# An antibody Fv against a Pseudoalteromonas citrea helix-turn-helix protein

Our target was the HTH araC/xylS-type domain-containing protein from Pseudoalteromonas citrea.

Target sequence: MCERTLIRRFHKHVGLSPSAYVRLARLEKTKFLLRSTTDNFDIISAHVGYQDANALNKQFKAQYGTSMVQWRRIG

Starting Fv, with each chain numbered sequentially: VH: EVQLVQSGPELKKPGASVKVSCKASGYTFTDFLINWVRQAPGQGLEWMGWILTDTGKTTYADDFKGRFVFSLDTSVSTAYLQISSLKAEDTAVYYCERFARNGNWGQGTLVTVSS VL: DIQVTQSPSSLSASVGDRVTITCITSTDISGYLNWYQQKPGKVPKLLISGATSLQPGVPSRFSGSGSGTDFTLTISSLQPEDVATYYCLQNGSSLFTFGQGTKVEIK

The predicted pose of the binder on its target:
């Protein structure tokens, strides 16, 4: 089972709205970029479609319980 | 293996245009921005700007606003630099760079502008 | 625009010498600074990311230090294969800036 098929199956069973799914996808991409790049948070926010880094960090903390700075450090 | 393979050298006359390609392989192209960097003969590295490879959003250094245009074809994992109205001062090696924690450089493309 | 002052512009040292290259930025860029090495006739390569993180395969005689505005690349014991021009790149804002480079030679 490929990763895309698994993601579709999870999404269907979790019952997320389209907007909630997009928000989760953006936040998961943010997690990846925080540890795979040295991009500053303004570049990351532009990359994932947020207007500014503060808005992204608020959503990131709400979703994962830790700040973007702390997530980058642990890695 | 991550590779950035650039198009070959170009010999152009003033006033012409050139399009340099940078084909990426070995990673998810849309995950990392591409920097474009210029090096005139005997000179240092000069940052030209970057392009976000998933959205196409660009940022240019001031000296490169106007005649320098970055673009993408994500279907073939390729970034492009187009230079219009070429001048002798544009003679340089042009590099693409995958900007990542373990980033990589293309081999460079020499563009020579001569009457 | 964040300005970068890299010094010295060139240096000549003996094999085994400690070499220090500095980059000073006009604003606090935290740790958003990379170091690159370009050997004569070669393409640049990333040496250190995020001010302090050595790339795989880079000899341990290379180290990066600093945060904020003052950054240092150190070669603890210069070797003949270290002859190159070294550049820092700041990415603390959307507009990146290279230092002007430091040409390192063996005397």
């Amino acid at each position: 089972m490929c990763e895309r098929t698994l993601i579709r199956r999870f999404h269907k069973h979790v019952g997320l709205s389209p907007s909630a799914y997009v928000r989760l996808a953006r936040l998961e991409k943010t997690k990846f970029l925080l540890r795979s790049t040295t991009d500053n948070f303004d570049i990351i926010s532009a990359h994932v479609g947020y207007q500014d880094a503060n808005a992204l960090n608020k959503q990131f903390k709400a979703q994962y319980g830790t700040s973007m700075v702390q997530w980058r450090r642990i890695g | 293996e991550v590779q950035l393979v650039q198009s070959g050298p170009e010999l152009k006359k003033p006033g012409a245009s050139v399009k340099v390609s940078c084909k990426a392989s070995g990673y998810t192209f849309t995950d990392f921005l591409i920097n474009w960097v210029r090096q005139a003969p005997g000179q240092g590295l000069e940052w030209m700007g970057w392009i976000l490879t998933d959205t196409g959003k660009t940022t240019y250094a001031d000296d490169f606003k106007g005649r320098f245009v970055f673009s993408l074809d994500t279907s073939v994992s390729t970034a492009y630099l187009q230079i219009s109205s070429l001048k002798a001062e544009d003679t340089a090696v042009y590099y693409c760079e995958r900007f990542a924690r373990n980033g990589n450089w293309g081999q460079g493309t020499l563009v020579t502008v001569s009457s | 625009d964040i300005q970068v002052t890299q010094s010295p512009s060139s240096l000549s040292a003996s094999v085994g010498d400690r070499v220090t290259i500095t980059c000073i930025t006009s604003t606090d860029i935290s740790g958003y600074l990379n170091w690159y090495q370009q050997k004569p006739g070669k393409v640049p390569k990333l040496l250190i990311s995020g001010a302090t993180s050595l790339q795989p395969g880079v000899p341990s005689r290379f180290s990066g230090s600093g945060s904020g505005t003052d950054f240092t690349l150190t070669i603890s014991s210069l070797q003949p294969e270290d002859v190159a021009t070294y550049y820092c790149l700041q990415n603390g804002s959307s507009l990146f800036t290279f230092g002007q480079g430091t040409k390192v030679e063996i005397k």

All the structures and changes in binding you will meet here were computed, and none was measured.

## The edges of the site

Let's begin with heavy G103P + light G31D. These glycines sat in CDR-H3 and CDR-L1, and neither kept up a contact with the target. With the pair of substitutions, the binder's predicted hold on the target tightened, and this mutant became the incumbent, the design to beat.

Neither new residue made a steady contact either. In fact, heavy Arg101 lost its packing and backbone hydrogen bond at target Thr37, and light Tyr32 came away from target Thr38, so the contacts did not explain the gain. Proline may have stiffened its loop, or aspartate may have suited a positively charged target, but we could not credit either alone.

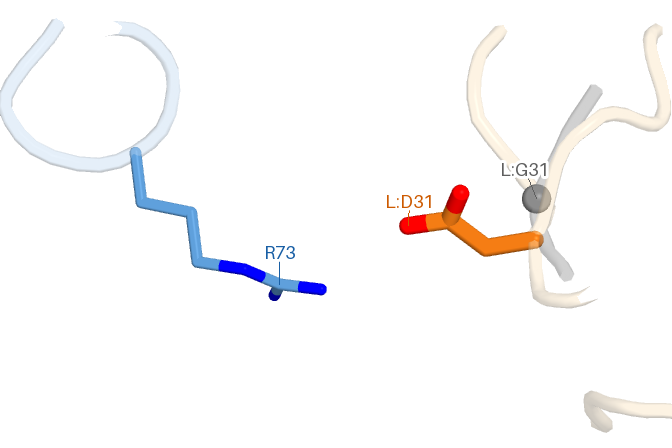
Light G31D is shown with target Arg73, with the old side chain in gray, the new one in orange and target residues in blue. Each close-up shows one of several predicted models, with close polar atoms joined by dashes; the text counts only contacts that most of the models share.

## The heavy chain around target His47, Ile43 and Lys29

Next came heavy D54N, in CDR-H2. In the incumbent, the aspartate only grazed target His47. The model said this substitution greatly strengthened the interface, and the mutant took over as incumbent, carrying all three substitutions forward.

The asparagine packed against target His47 and hydrogen-bonded to its backbone. Why might so small a change matter? Asparagine has nearly the shape of aspartate, but it is neutral and can donate a hydrogen bond. That probably let it settle against the backbone without the cost of stripping water from a charge.

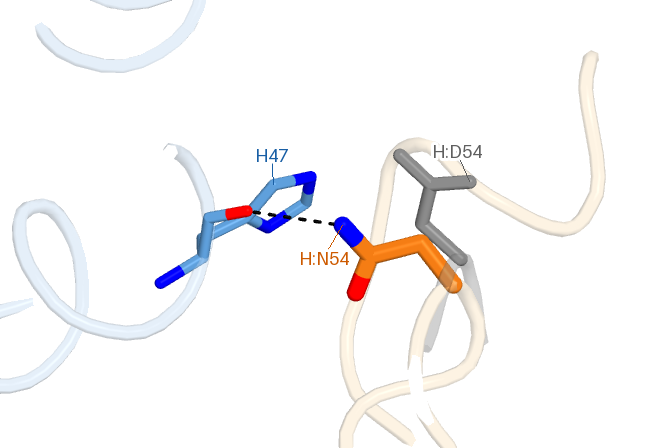
Heavy D54N is shown with target His47.

In the same loop, heavy L52I replaced a leucine that rested on target Ala46. The prediction placed this mutant below the incumbent, so the leucine stayed.

Isoleucine still touched target Ala46 and reached His47 as well. Notice that an added contact did not make a better design. Isoleucine branches closer to the backbone than leucine does, and that may have sat awkwardly in this loop.

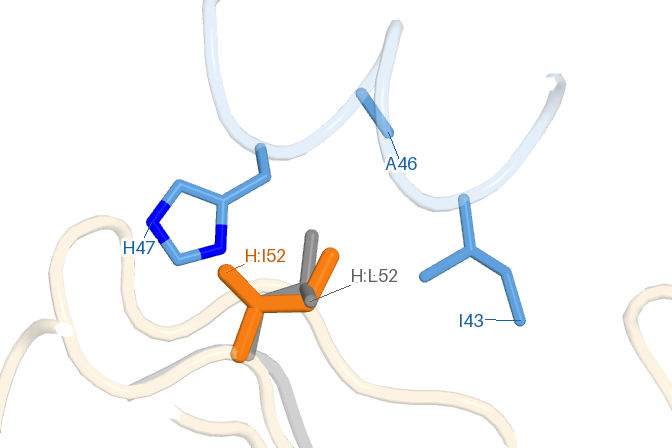
Heavy L52I is shown with target Ile43, Ala46 and His47.

Over in CDR-H1, heavy L33A shortened a leucine that packed against target Ile43. Applied to this binder, it was predicted to be highly detrimental to binding, and it was dropped.

The mutant could not be placed on the target with confidence, so we had no new contacts to read. A lone methyl group presumably fell short of target Ile43, leaving a gap where two hydrophobic side chains had met.

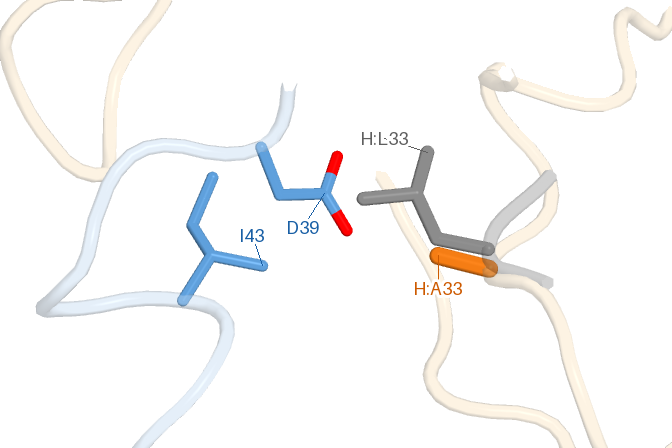
Heavy L33A is shown with target Asp39 and Ile43.

Heavy D31G, also in CDR-H1, removed an aspartate with two jobs: a salt bridge to target Lys29 and packing against target Phe32. With this substitution, the modelled hold loosened sharply, and the incumbent stood.

Glycine merely brushed target Phe32, Leu33 and His47, and heavy Asn54 stopped packing on that histidine. Losing the charge pair was a likely cause, though glycine also gave up the packing and may have made the loop floppier.

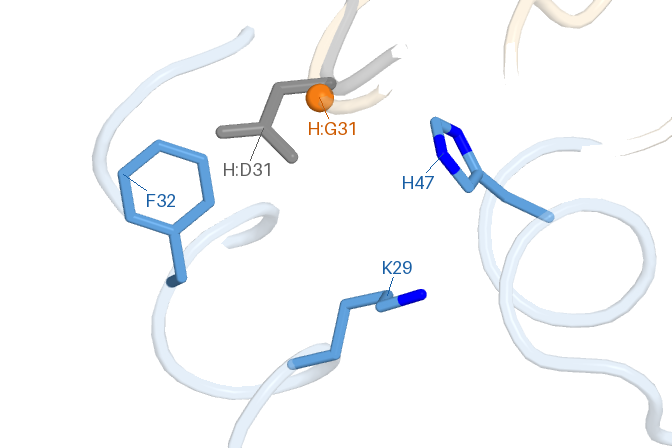
Heavy D31G is shown with target Lys29, Phe32 and His47.

## Both chains along target Asn40 and Ile43

Heavy L33F + light Y32H changed one residue on each chain. The heavy leucine lay against target Ile43, while the light tyrosine, in CDR-L1, packed on target Asn40 and hydrogen-bonded to Arg72. The model said the pair weakened the interface severely, and neither was kept.

No reliable binding pose emerged. Phenylalanine may have been too bulky for the leucine's place, and histidine may have been too short to reach target Arg72. Either could have been enough.

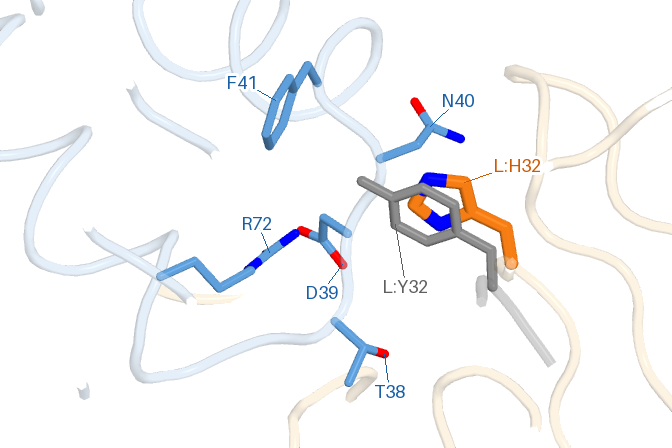
Light Y32H is shown with target Thr38, Asp39, Asn40, Phe41 and Arg72.

Heavy D31L + heavy L33M revisited the aspartate that met target Lys29 and Phe32, together with the leucine on target Ile43. The calculation put this mutant far below the incumbent, which carried on unchanged.

Here the packing survived, with the new leucine on target Phe32 and the methionine on target Ile43. The salt bridge was gone, as it had been with glycine. That suggested hydrophobic contact could not stand in for the charge, although the flexible methionine might have shared the blame.

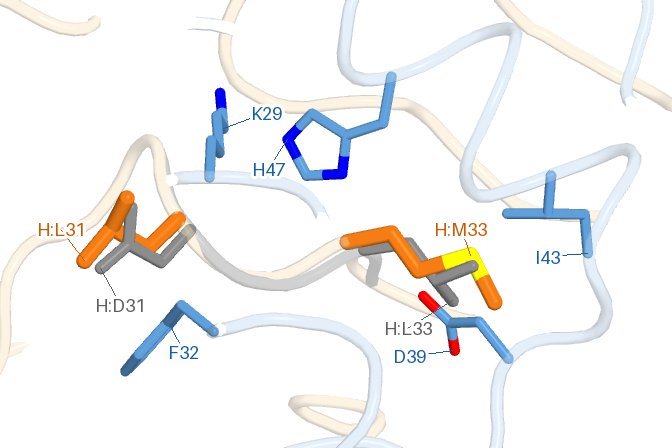
Heavy D31L + heavy L33M is shown with target Lys29, Phe32, Asp39, Ile43 and His47.

Light S93N took us to CDR-L3, where the serine used its backbone to hydrogen-bond to target Asn40. This substitution was predicted to be roughly neutral for binding, and the incumbent kept its serine.

Asparagine made the same bond. Since the binder's main chain supplied it, exchanging one small polar side chain for another probably had little to disturb.

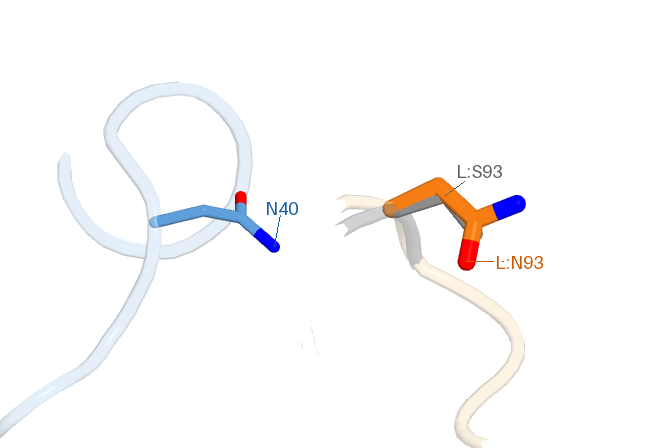
Light S93N is shown with target Asn40.

## The light chain at target Thr38 and Asn40

Now consider light N34Y + light S49G. The asparagine in CDR-L1 and the serine in the framework each made only glancing contact with target Thr38. With these substitutions, the predicted hold became much looser, and both were discarded.

Locally, the tyrosine looked attractive. It packed on target Thr38 and hydrogen-bonded to both its side chain and its backbone, while the glycine made no lasting contact. Heavy Arg101 also gained packing on that threonine, and light Asn91 and Gly92 formed new bonds to target Asn40. But three established hydrogen bonds disappeared: light Asn91 to target Thr38, light Ser93 to target Asn40, and heavy Thr30 to target His47. Perhaps the large ring displaced the target, though the missing serine could also have mattered.

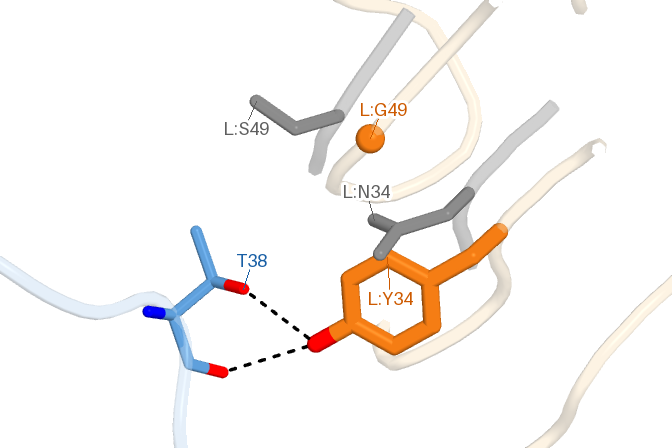
Light N34Y + light S49G is shown with target Thr38.

Light G92Y + light F96V altered CDR-L3 in two places. The glycine just skimmed target Asn40, and the phenylalanine packed against target Ile43. The model said this combination weakened the interface drastically, so it went no further.

We were left without a trustworthy pose. Tyrosine might have crowded a turn flanked by hydrogen bonds to the target, and valine might have left target Ile43 poorly covered. The mutant could not tell those explanations apart.

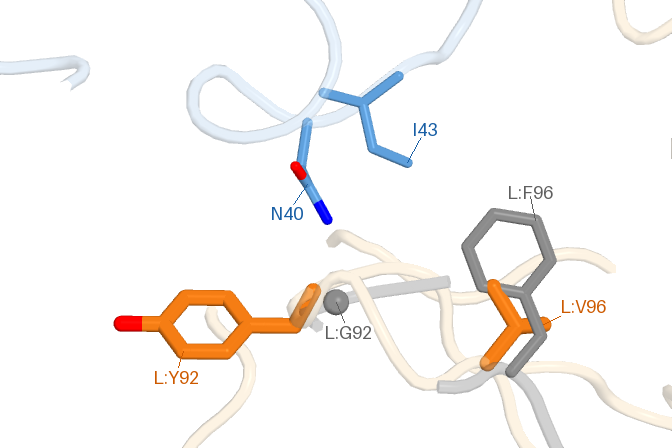
Light G92Y + light F96V is shown with target Asn40 and Ile43.

## The contacts with the target's helices

Heavy D31Y + heavy L52V replaced the aspartate that engaged target Lys29 and Phe32, and the leucine that covered target Ala46. This mutant was computed to fall far below the incumbent and was set aside.

Its position on the target was too uncertain to interpret. Tyrosine could not have supplied the negative charge for the salt bridge, and valine, like isoleucine, branches next to the backbone. Both were plausible liabilities.

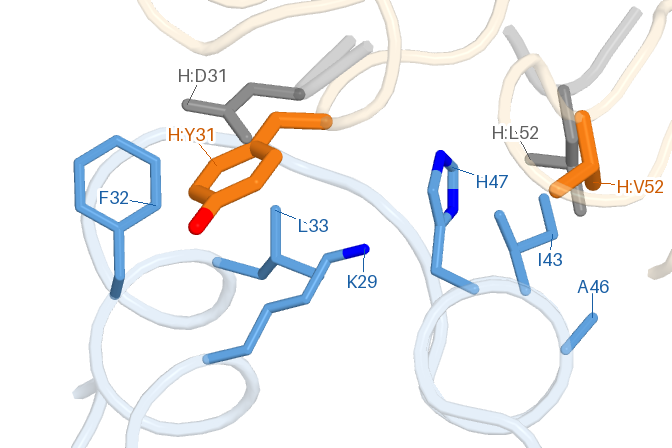
Heavy D31Y + heavy L52V is shown with target Lys29, Phe32, Leu33, Ile43, Ala46 and His47.

Heavy F32L + light F96L exchanged two aromatic rings for leucines. Heavy Phe32, in CDR-H1, had packed against the target's own Phe32, Ser36 and Thr37, and light Phe96 against target Ile43. Together, the substitutions were predicted to be very harmful to binding, and both rings stayed.

Each leucine made only faint contact. Heavy Asp31 gained a backbone hydrogen bond to target Lys29, and heavy Phe99 and light Tyr32 picked up target Asp39. However, heavy Trp50 left target Ile43, while heavy Thr30 lost its bond to target His47 and heavy Asn54 its packing there. The broad rings probably helped seat the whole interface, though we could not say which mattered more.

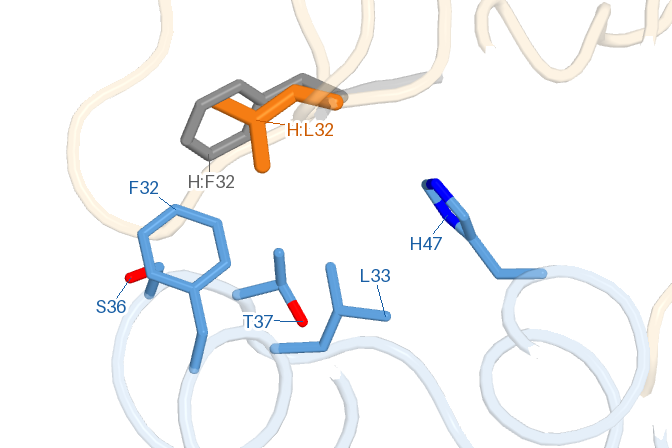
Heavy F32L is shown with target Phe32, Leu33, Ser36, Thr37 and His47.

## CDR-H2 over target Ile43 and Ala46

Heavy L52P returned to the leucine lying on target Ala46. With proline there, the expected hold on the target slackened greatly, and the incumbent remained.

No dependable pose was found. Proline has less reach than leucine, restricts the backbone and removes an amide hydrogen, so it may have distorted the loop that also presented heavy Asn54.

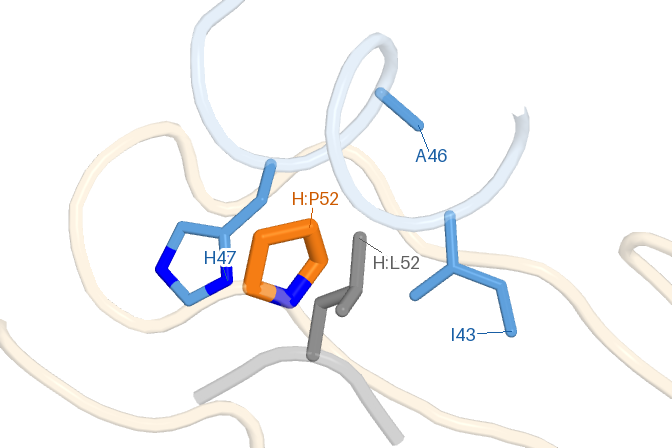
Heavy L52P is shown with target Ile43, Ala46 and His47.

Heavy W50Y swapped one aromatic for another, at a tryptophan packed against target Ile43. The model said it weakened the interface by a wide margin, so tryptophan was retained.

Tyrosine still packed on that isoleucine, and the contacts offered no clear explanation. Tryptophan's larger double ring may simply have filled the space better.

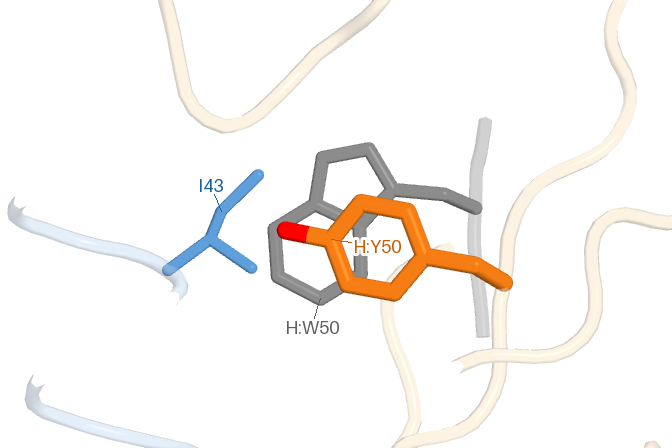
Heavy W50Y is shown with target Ile43.

Heavy W50I put an aliphatic side chain in place of that same tryptophan on target Ile43. The prediction ranked it below the incumbent, and it was not adopted.

Isoleucine scarcely reached its partner, which again suggested a need for a large surface. Yet the predicted penalty was milder than for tyrosine, which had kept the contact. Size alone could not account for that order.

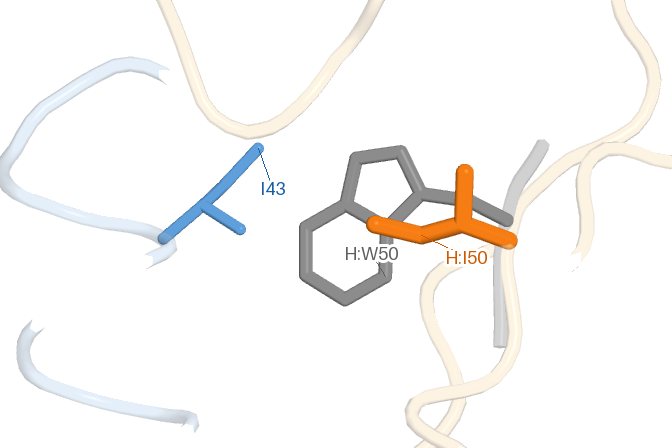
Heavy W50I is shown with target Ile43.

Heavy L52V, this time by itself, shortened the leucine on target Ala46. Applied to the incumbent, it was predicted to be strongly detrimental to binding, and leucine stayed.

Once again the pose was uncertain. Valine alone was therefore enough to cause a large predicted loss, so its earlier pairing with heavy D31Y told us little about the tyrosine. Taken together, isoleucine, valine and proline suggested that this position needed both leucine's reach and its lack of bulk near the backbone.

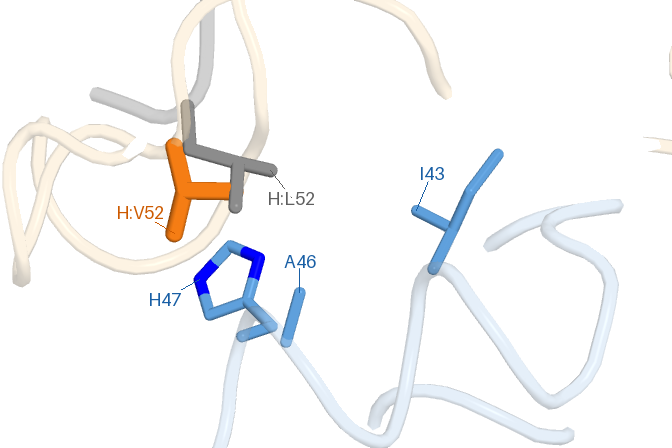
Heavy L52V is shown with target Ile43, Ala46 and His47.

## What this target wants from a binder

The best design carried heavy D54N + heavy G103P + light G31D. It was predicted to bind far better than the starting Fv, with a confidently modelled interface.

Its sequence was: VH: EVQLVQSGPELKKPGASVKVSCKASGYTFTDFLINWVRQAPGQGLEWMGWILTNTGKTTYADDFKGRFVFSLDTSVSTAYLQISSLKAEDTAVYYCERFARNPNWGQGTLVTVSS VL: DIQVTQSPSSLSASVGDRVTITCITSTDISDYLNWYQQKPGKVPKLLISGATSLQPGVPSRFSGSGSGTDFTLTISSLQPEDVATYYCLQNGSSLFTFGQGTKVEIK

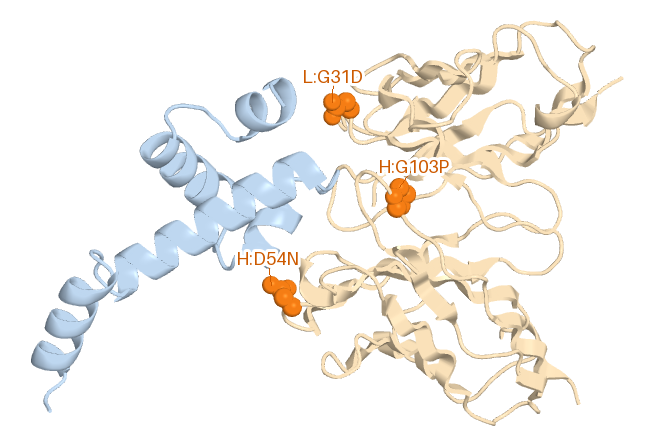
The whole final complex is shown with the target in pale blue, the binder in pale orange and the side chains that differ from the start as orange spheres.

So what should you take away? The predictions favored a closely fitted hydrophobic cluster: heavy Leu33, heavy Trp50 and light Phe96 around target Ile43, with heavy Leu52 on target Ala46. At target His47, they preferred neutral asparagine to aspartate at heavy 54, the one gain traced to a single substitution. They favored aspartate at heavy 31, opposite target Lys29, and apparently an aromatic at heavy 32 against target Phe32, Ser36 and Thr37.

Polar contacts completed the modelled interface. Heavy Thr30 bonded to target His47, heavy Arg101 to the target backbone from Leu34 to Ser36, and light Asn91 to target Thr38 and Asn40, though none of these binder residues was varied. Light Tyr32 reached target Arg72, and light 93, bonding through its backbone, accepted serine or asparagine.

The predictions argued against shrinking the hydrophobic cluster, giving up the salt bridge, or putting proline or a beta-branched residue at heavy 52. More tentatively, since those substitutions came in pairs, they discouraged bulky rings at light 34 and 92. Against this target, an extra contact was no guarantee of better predicted binding, and keeping the existing fit seemed to matter more.